# Antibody variants against a DUF5753 domain-containing protein

The surface covered by this antibody Fv lay across the β-strands of a DUF5753 domain-containing protein, taking in its N-terminal loop and the edge of a helical region. It offered a mixture of tryptophans, threonines, aliphatic side chains and charged groups.

Target sequence: MNTWATWTTQGVLAGHGGVRTVEVGVITGDLTLHTMWIDGEARLTVQYSGALDWFTVEGSPVPAADEATAREVHQRMVEAVKTGGGATAPAQG

Starting antibody: VH: QITLKESGPTLVKPTQTLTLTCTFSGFSLDDPLYQVSWIRQPPGKALEWLASINYASLELNNPSLKSRLTVTKDTSKNQVVLTMTNMDPVDTATYYCARAGYLADDDNALDVWGQGTLVTVSS VL: DIQMTQSPSSLSTSVGDRVTITCRASQGISKMLAWYQQKPGKAPKLLIYAASNLQSGVASRFSGSGSGTDFTFTISSLQPEDVATYFCQQTFGHLYTFGQGTKLEIK

Folding the sequences together gives this model.
């Protein structure tokens, strides 16, 4: 049983309207998504692929009781970014 | 070009503490994308995962060895240190450090390995 | 603990032959499985991650498939340089367990 887990998906092409972030508003283009599961929550961040700065996805953190739930949150976030429309962190699964 | 290299003693006596250093280049462990893992392989036997450490200095340890293992990092030196207490002849193995987290959707696969260092535990 | 059972333990076959190695997990691990090649005296080299994705720089004769508990690694046409021991690893969690290995030789 792990006490934390991370998942990263690179090369996510944001749909029209992009993803909403806390620090800089909406971003779009070629994005990289990162999720850390720890302390019962999934913490979602995003960057322009290859950049140094990471931004907090609006709605993060998301409650996630276990690693499997957080993994699903990560995958749903990837799909939401591809859809665009000012995507925010998905509700827990 | 990404490299990792293990350093430390090659011979330790039973009950002693082993300290191994992994020095790496070509990536930063401050980057959320990456983890460094320690793996060992007794001569002629299977690989065994020992521990990992991530960008937030969070470690995971093999539960069967958890009381004996400590992993720390010094990001300014690009180093990760494994400490393993109470060494026994059965711990004789080649010890590797390796990077994980570069790969999409599989942050635990180990994409770059050090060359390994054989540690022999004997009187 | 997630146990990984790899078979066969050794295999001897001819250059040009198709090689198949299997790995079975004791519980579902989705596609979280990696395949490594290890030549004598060397560190393992990652060939395949997430069950079926070919690592950059790896020859296209190597492939992988599977999901859940049953996984297959294939060399479509064995080459002399493929003599090595091959390991699977579950990357799902719970010890990140390796299979026992398959020693591949050319007869």
């Amino acid at each position: 049983m792990n006490t934390w887990a991370t998942w990263t998906t690179q090369g996510v092409l944001a749909g029209h309207g992009g993803v909403r972030t806390v620090e800089v508003g909406v971003i779009t283009g070629d994005l990289t998504l990162h999720t850390m599961w720890i302390d019962g929550e999934a913490r979602l961040t995003v960057q322009y692929s290859g950049a140094l700065d990471w931004f907090t996805v609006e709605g993060s953190p998301v409650p996630a009781a276990d690693e499997a739930t957080a993994r699903e949150v990560h995958q749903r976030m990837v799909e939401a970014v591809k859809t665009g429309g000012g995507a925010t962190a998905p509700a827990q699964g | 070009q990404i490299t990792l290299k293990e350093s430390g003693p090659t011979l330790v006596k039973p009950t002693q503490t082993l300290t191994l250093t992994c020095t790496f280049s070509g990536f930063s462990l401050d980057d959320p994308l990456y983890q460094v893992s320690w793996i060992r392989q007794p001569p002629g036997k299977a690989l065994e995962w020992l521990a990992s450490i991530n960008y937030a200095s969070l470690e995971l340890n093999n539960p069967s060895l958890k009381s004996r293992l400590t992993v720390t990092k010094d990001t300014s030196k690009n180093q990760v240190v494994l400490t393993m207490t109470n060494m026994d002849p059965v711990d004789t193995a080649t010890y590797y450090c390796a990077r994980a987290g570069y790969l999409a959707d599989d942050d635990n696969a180990l994409d770059v390995w050090g060359q390994g260092t054989l540690v022999t535990v004997s009187s | 603990d997630i146990q990984m059972t790899q078979s066969p333990s050794s295999l001897s076959t001819s250059v040009g032959d198709r090689v198949t190695i299997t790995c079975r997990a004791s519980q579902g691990i989705s596609k979280m499985l990696a395949w490594y090649q290890q030549k004598p005296g060397k560190a393992p080299k990652l060939l395949i991650y997430a069950a079926s994705n070919l690592q950059s720089g790896v020859a296209s004769r190597f492939s992988g498939s599977g999901s859940g508990t049953d996984f297959t690694f294939t060399i479509s046409s064995l080459q002399p340089e493929d003599v090595a021991t091959y390991f699977c690893q579950q990357t799902f969690g719970h010890l990140y367990t390796f299979g026992q290995g398959t020693k591949l030789e050319i007869k």

All structures and binding outcomes here were computed, not measured. Numbering runs sequentially along each chain. Antibody residues are marked heavy or light, and all others belong to the target. In each round, a script chose mutations and applied them to the running best.

## Round 1: heavy Y55Q + heavy Y102L + heavy A104Y

Carrying these mutations, the antibody was predicted to bind far worse than the starting design, which was kept. Heavy Y55 had rested against target M36, the backbone of heavy Y102 had hydrogen-bonded to Q10, and heavy A104 had grazed T8 and Q10. The variant could not be placed reliably, so lost aromatic packing and crowding by the new tyrosine were only possibilities.

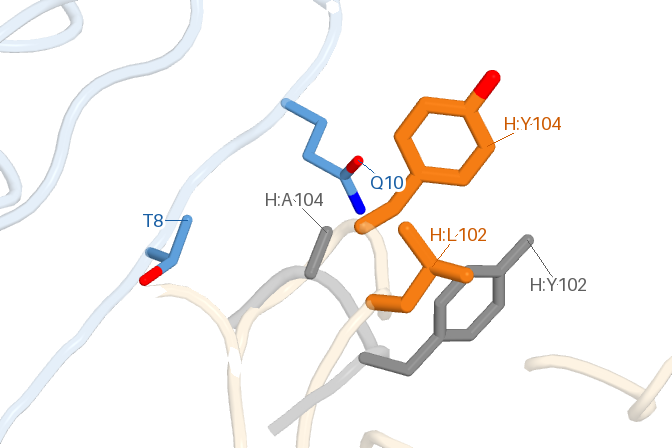
Heavy Y102L + heavy A104Y near target T8 and Q10, with old side chains gray, new ones orange and target residues blue. Each close-up shows one of several predicted models, with close polar atoms joined by dashes; the description keeps to bonds found in a majority of the models.

## Round 2: heavy L33S + light F92Y

According to the model, this pair likely enhanced binding, and it became the running best. Heavy S33 kept the leucine's contact with target T8 but lost W54. Light Y92 brushed A68 and R71 as well as E67, while heavy Y102 traded its hydrogen bond to Q10 for packing. A tyrosine hydroxyl may suit the charged helical patch, but the contacts did not clearly explain the gain.

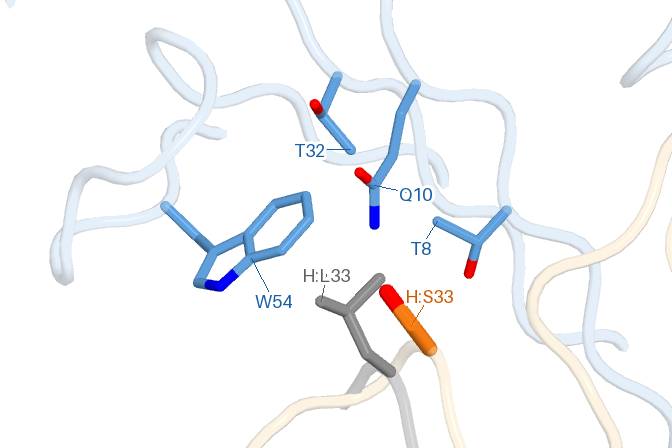
Heavy L33S with target T8, Q10, T32 and W54.

## Round 3: heavy S33L + light G93S + light H94S

The computed effect of this set was about neutral, and it was not kept. Heavy L33 reached target Q10 as well as T8, and light S93 skimmed N2, E67 and R71. Light S94 hydrogen-bonded to E67, whereas the histidine had held M1 and N2, and light Y96 lost its bond to N2. Gains and losses may have cancelled.

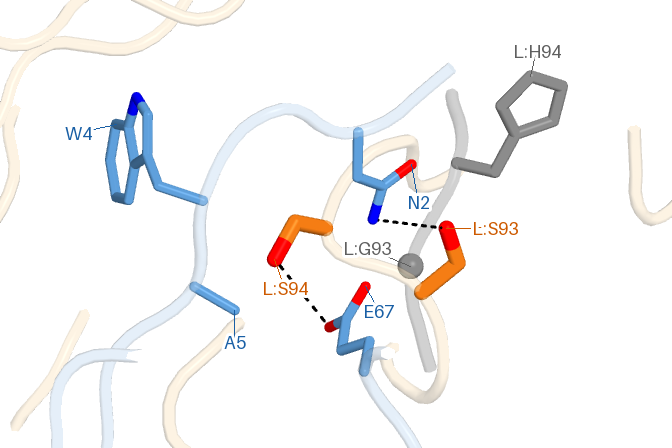
Light H94S + light G93S with target N2, W4, A5 and E67, the old binder overlaid on the new pose.

## Round 4: heavy L58W + heavy D105N

With these mutations, predicted binding fell far below the running best. Heavy L58 had nestled against target W4, M36 and I38, while heavy D105 had only grazed W7, R71 and Q75. No dependable pose emerged, though tryptophan was plausibly too large for the leucine's hydrophobic seat.

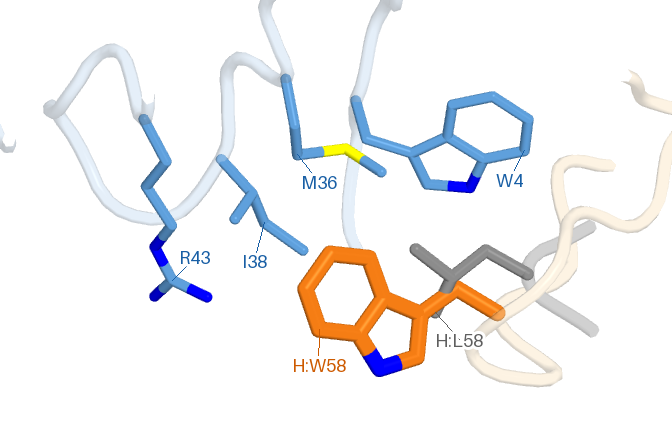
Heavy L58W with target W4, M36, I38 and R43.

## Round 5: heavy L58F + heavy G101Y

The model indicated that this pair likely diminished binding greatly, and it was dropped. An aromatic ring again replaced the leucine facing target W4, M36 and I38, and the binding geometry became uncertain. Heavy G101 had made no steady contact, but replacing a glycine could have reshaped CDR-H3, so either mutation might have been responsible.

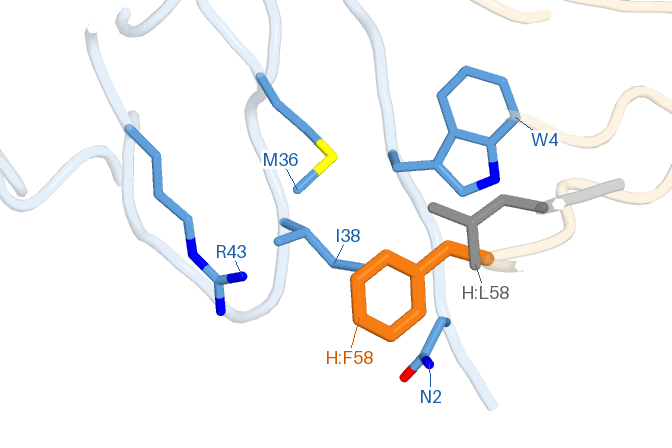
Heavy L58F with target N2, W4, M36, I38 and R43.

## Round 6: heavy S33L + light G93S

The predicted effect was favorable, making this the running best. Heavy L33 added packing against target Q10, and light S93 lay loosely by E67 and R71, where the glycine had been near N2. Light H94 left M1 and settled against W4 and A5, while the backbone of heavy L58 gained a hydrogen bond to W4. This variant differed from that of round 3 only in keeping light H94, so the comparison favored histidine over serine.

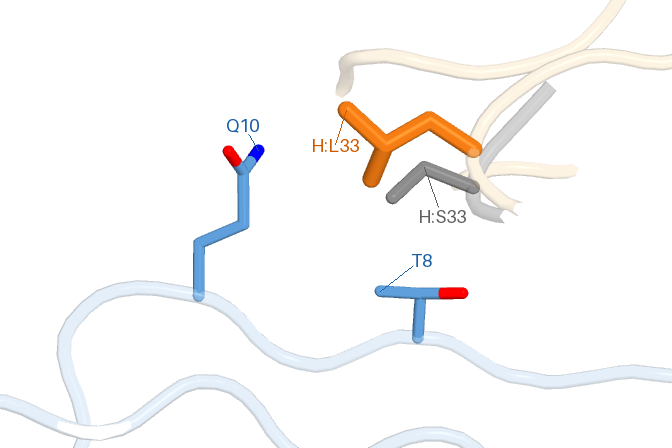
Heavy S33L with target T8 and Q10.

## Round 7: heavy Y102I + light H94S

Carrying this pair, the antibody was expected to bind worse, and the running best stood. Heavy I102 packed against target T8 and Q10, where the tyrosine had merely brushed Q10. Light S94 kept the hydrogen bonding to E67 and contact with A5, and bonded to the backbone of W4 instead of T6. It lost the histidine's packing against W4, W7 and E67, which probably outweighed the new contacts.

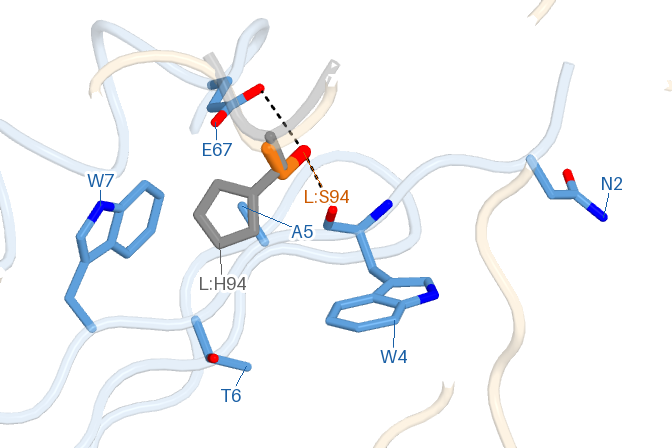
Light H94S with target N2, W4, A5, T6, W7 and E67.

## Round 8: heavy D31N + light H94S

By the model's account, these mutations likely weakened binding sharply, and neither was kept. Heavy N31 came just within reach of target W54, whereas the aspartate had no steady partner. Light S94 hydrogen-bonded to W4 and E67 but retained none of the ring's packing, and heavy L58 lost its backbone bond to W4. Serine again seemed too small, although heavy D31N may have added to the loss.

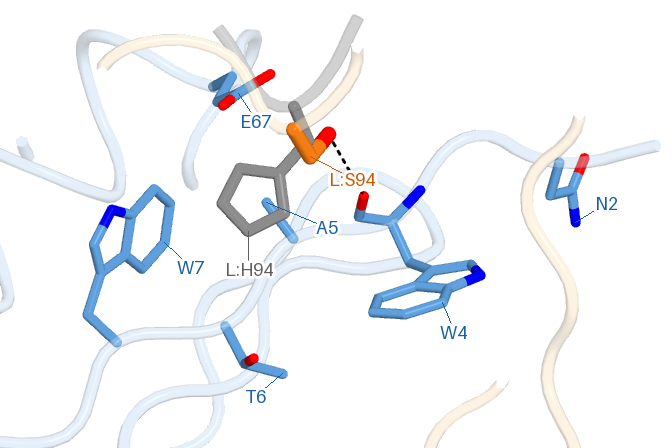
Light H94S among target N2, W4, A5, T6, W7 and E67.

## Round 9: heavy L33M + heavy Q35I + heavy D105K

This combination was computed to favor binding and became the running best. Heavy M33 covered target T8 and Q10 as leucine had. Heavy I35 gave up the glutamine's hydrogen bond to T6 but stayed against W4, where a nonpolar neighbor may have suited the indole better. Heavy D105K reversed a charge without steady contact before or after. No single mutation could be credited.

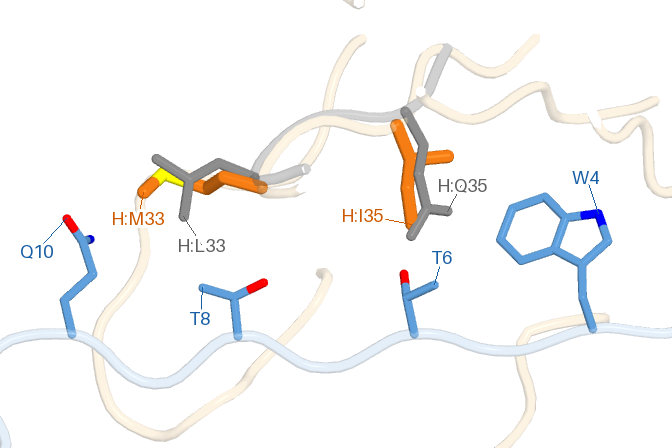
Heavy L33M + heavy Q35I with target W4, T6, T8 and Q10.

## Round 10: heavy S52G + heavy N108V + light Y92W

With this set, the antibody was predicted to bind far worse than the running best. Heavy G52 lost the serine's contact with target W4, and heavy V108 could not replace the asparagine's hydrogen bond to the T6 backbone. Light W92 still leaned on R71 but lost its backbone bond there. New contacts from heavy Y55 and heavy Y102 apparently did not compensate.

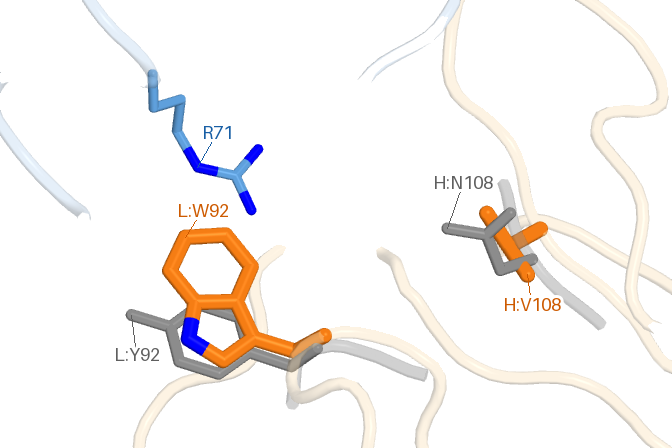
Light Y92W + heavy N108V with target R71, the old binder overlaid on the new pose.

## Round 11: heavy M33S + heavy N108E + light H94S

The model suggested a large loss of binding from these mutations, which were discarded. Heavy S33 kept target T8 but no longer reached Q10, and heavy E108 only skimmed T6, to which the asparagine had bonded. Light S94 retained hydrogen bonding to E67 but lost the histidine's hold on W4 through W7. Together they probably loosened the grip along the N-terminal strand.

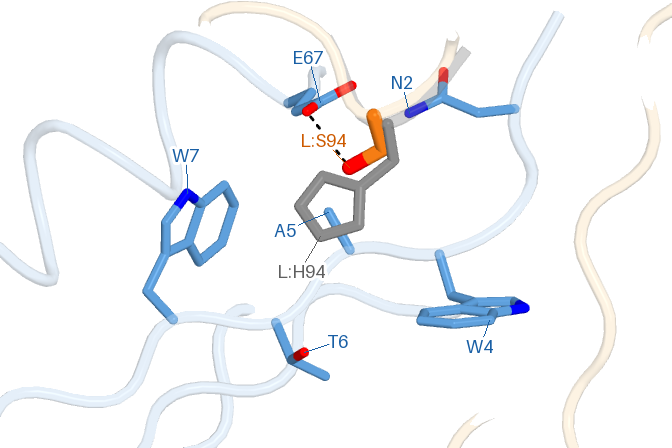
Light H94S beside target N2, W4, A5, T6, W7 and E67.

## Round 12: light Y92A + light S93H

Bearing this pair, the antibody was modelled as binding far worse than the running best. Light A92 lost the tyrosine's packing and backbone hydrogen bond with target R71, while light H93, like the serine, hardly met E67. Neighboring light H94 came away from W4, A5 and T6, suggesting that these positions helped orient it.

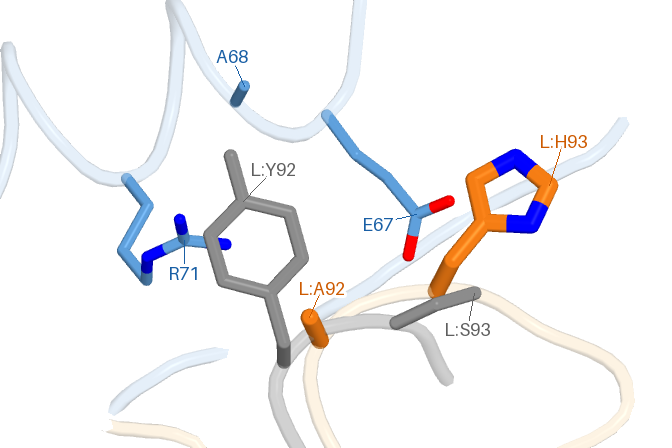
Light Y92A + light S93H with target E67, A68 and R71.

## Round 13: heavy N108E + light M32Y

The predicted effect was roughly neutral, leaving the running best unchanged. Heavy E108 lost the bond to the target T6 backbone. Light Y32 kept the methionine's packing against R71 and added a hydrogen bond to Q75, while R71 gained a bond from the light T91 backbone and lost packing with light Y92. The new polar contacts may have offset the losses.

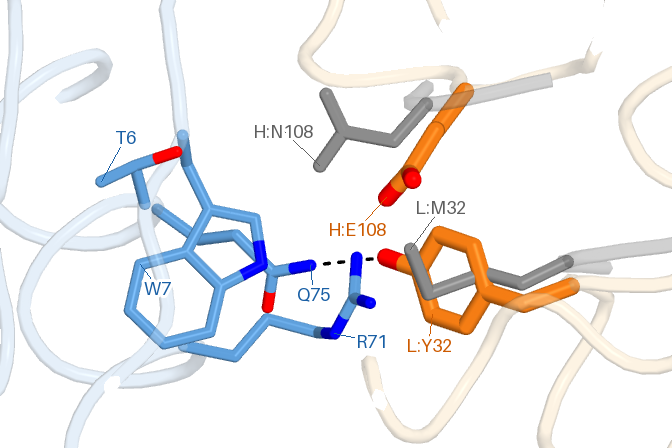
Light M32Y + heavy N108E with target T6, W7, R71 and Q75.

## Round 14: heavy N54M + heavy E59Y

Judging from the model, this pair likely reduced binding severely, and it was set aside. Heavy N54 had lain against target W4, and heavy E59 had hydrogen-bonded to it through its backbone. Larger side chains may have distorted CDR-H2 around W4, but there was no trustworthy pose to confirm this.

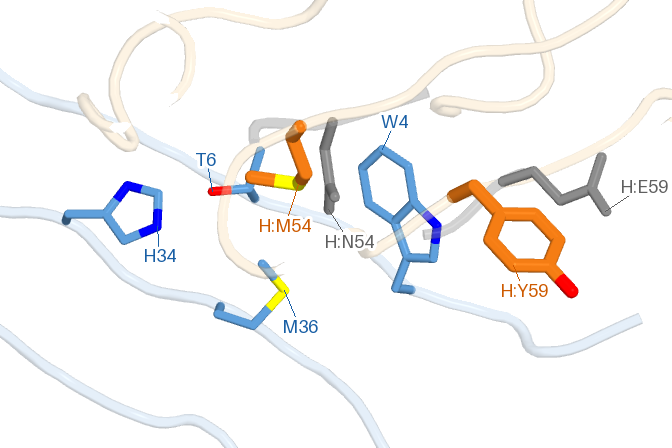
Heavy N54M + heavy E59Y with target W4, T6, H34 and M36.

## Round 15: heavy N54Y + heavy L58V + light Y92L

The computed effect was strongly unfavorable, and the running best stayed. Heavy N54 and heavy L58 had both flanked target W4, the leucine also reaching M36 and I38, and light Y92 had held R71. Altered shapes at both patches could have spoiled the fit, though the variant's placement was too uncertain to tell.

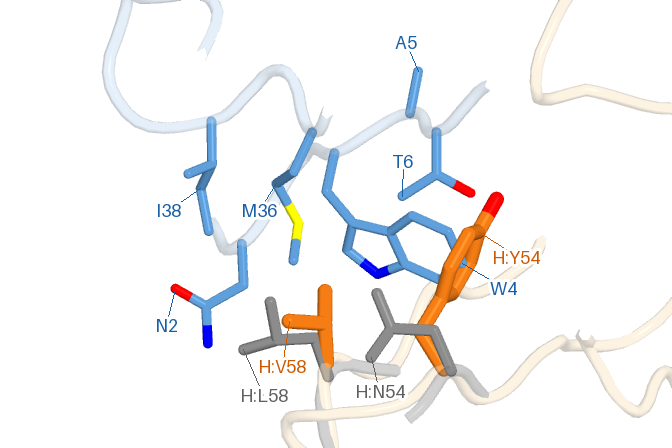
Heavy N54Y + heavy L58V with target N2, W4, A5, T6, M36 and I38, the variant overlaid on the earlier design's pose.

## Round 16: heavy I53M + light S93D

Carrying these mutations, the antibody was predicted to bind worse than the running best. Heavy M53 touched target W4 as faintly as isoleucine had. Light D93 grazed E67 and R71, bringing a carboxylate near the glutamate. Repulsion may have shifted the loop, since light H94 slipped from W4 and A5 toward T3, and light M32 lost R71.

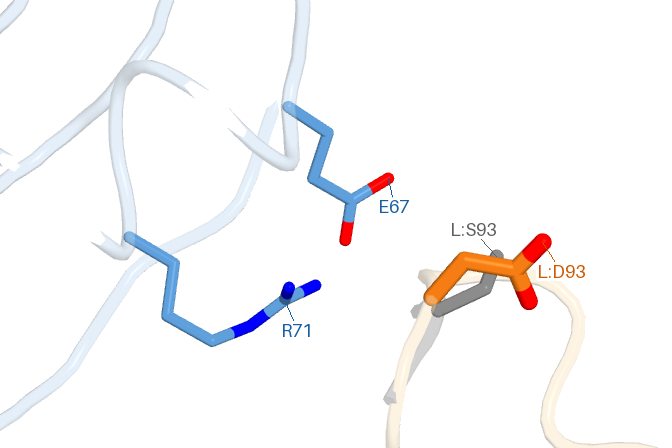
Light S93D with target E67 and R71.

## The final design

The best design overall came from round 9 and was predicted to bind far better than the start, with a confidently modelled interface. Its net mutations were heavy L33M + heavy Q35I + heavy D105K + light F92Y + light G93S.

Final antibody: VH: QITLKESGPTLVKPTQTLTLTCTFSGFSLDDPMYIVSWIRQPPGKALEWLASINYASLELNNPSLKSRLTVTKDTSKNQVVLTMTNMDPVDTATYYCARAGYLAKDDNALDVWGQGTLVTVSS VL: DIQMTQSPSSLSTSVGDRVTITCRASQGISKMLAWYQQKPGKAPKLLIYAASNLQSGVASRFSGSGSGTDFTFTISSLQPEDVATYFCQQTYSHLYTFGQGTKLEIK

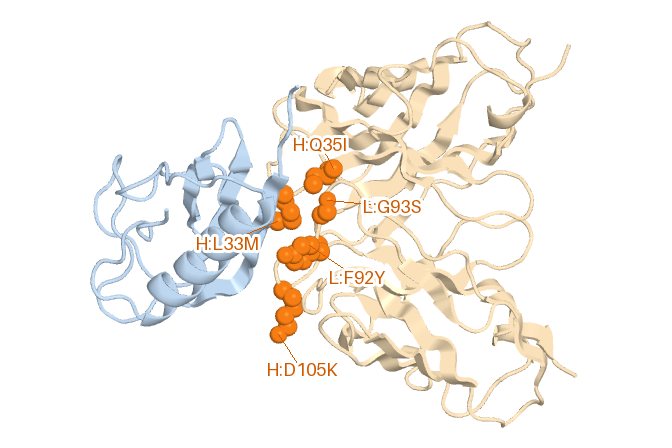
The whole final complex, with the target pale blue, the binder pale orange and side chains that differ from the start as orange spheres.

## What this target wants from a binder

The predictions favored a close fit around target W4, supplied by heavy I35, S52, N54, L58 and L60, with backbone hydrogen bonds from heavy L58 and E59. Leucine at heavy 58 also reached M36 and I38. Every variant that replaced it or enlarged heavy N54 fared far worse, although always alongside other mutations.

Along the strand, the favored designs laid leucine or methionine at heavy 33 across T8 and Q10, though serine was tolerated in one setting. Heavy N108 bonded to the T6 backbone, a contact whose loss could apparently be offset.

Between strand and helix, the predictions preferred histidine at light 94, joining ring packing on W4, A5 and W7 to hydrogen bonding with T6 and E67. Beside it they favored a tyrosine at light 92 against R71 and a small, neutral serine at light 93. They argued against serine at light 94 and, less directly, against aspartate or histidine at light 93, replacing light Y92, and adding bulk to CDR-H2 around W4.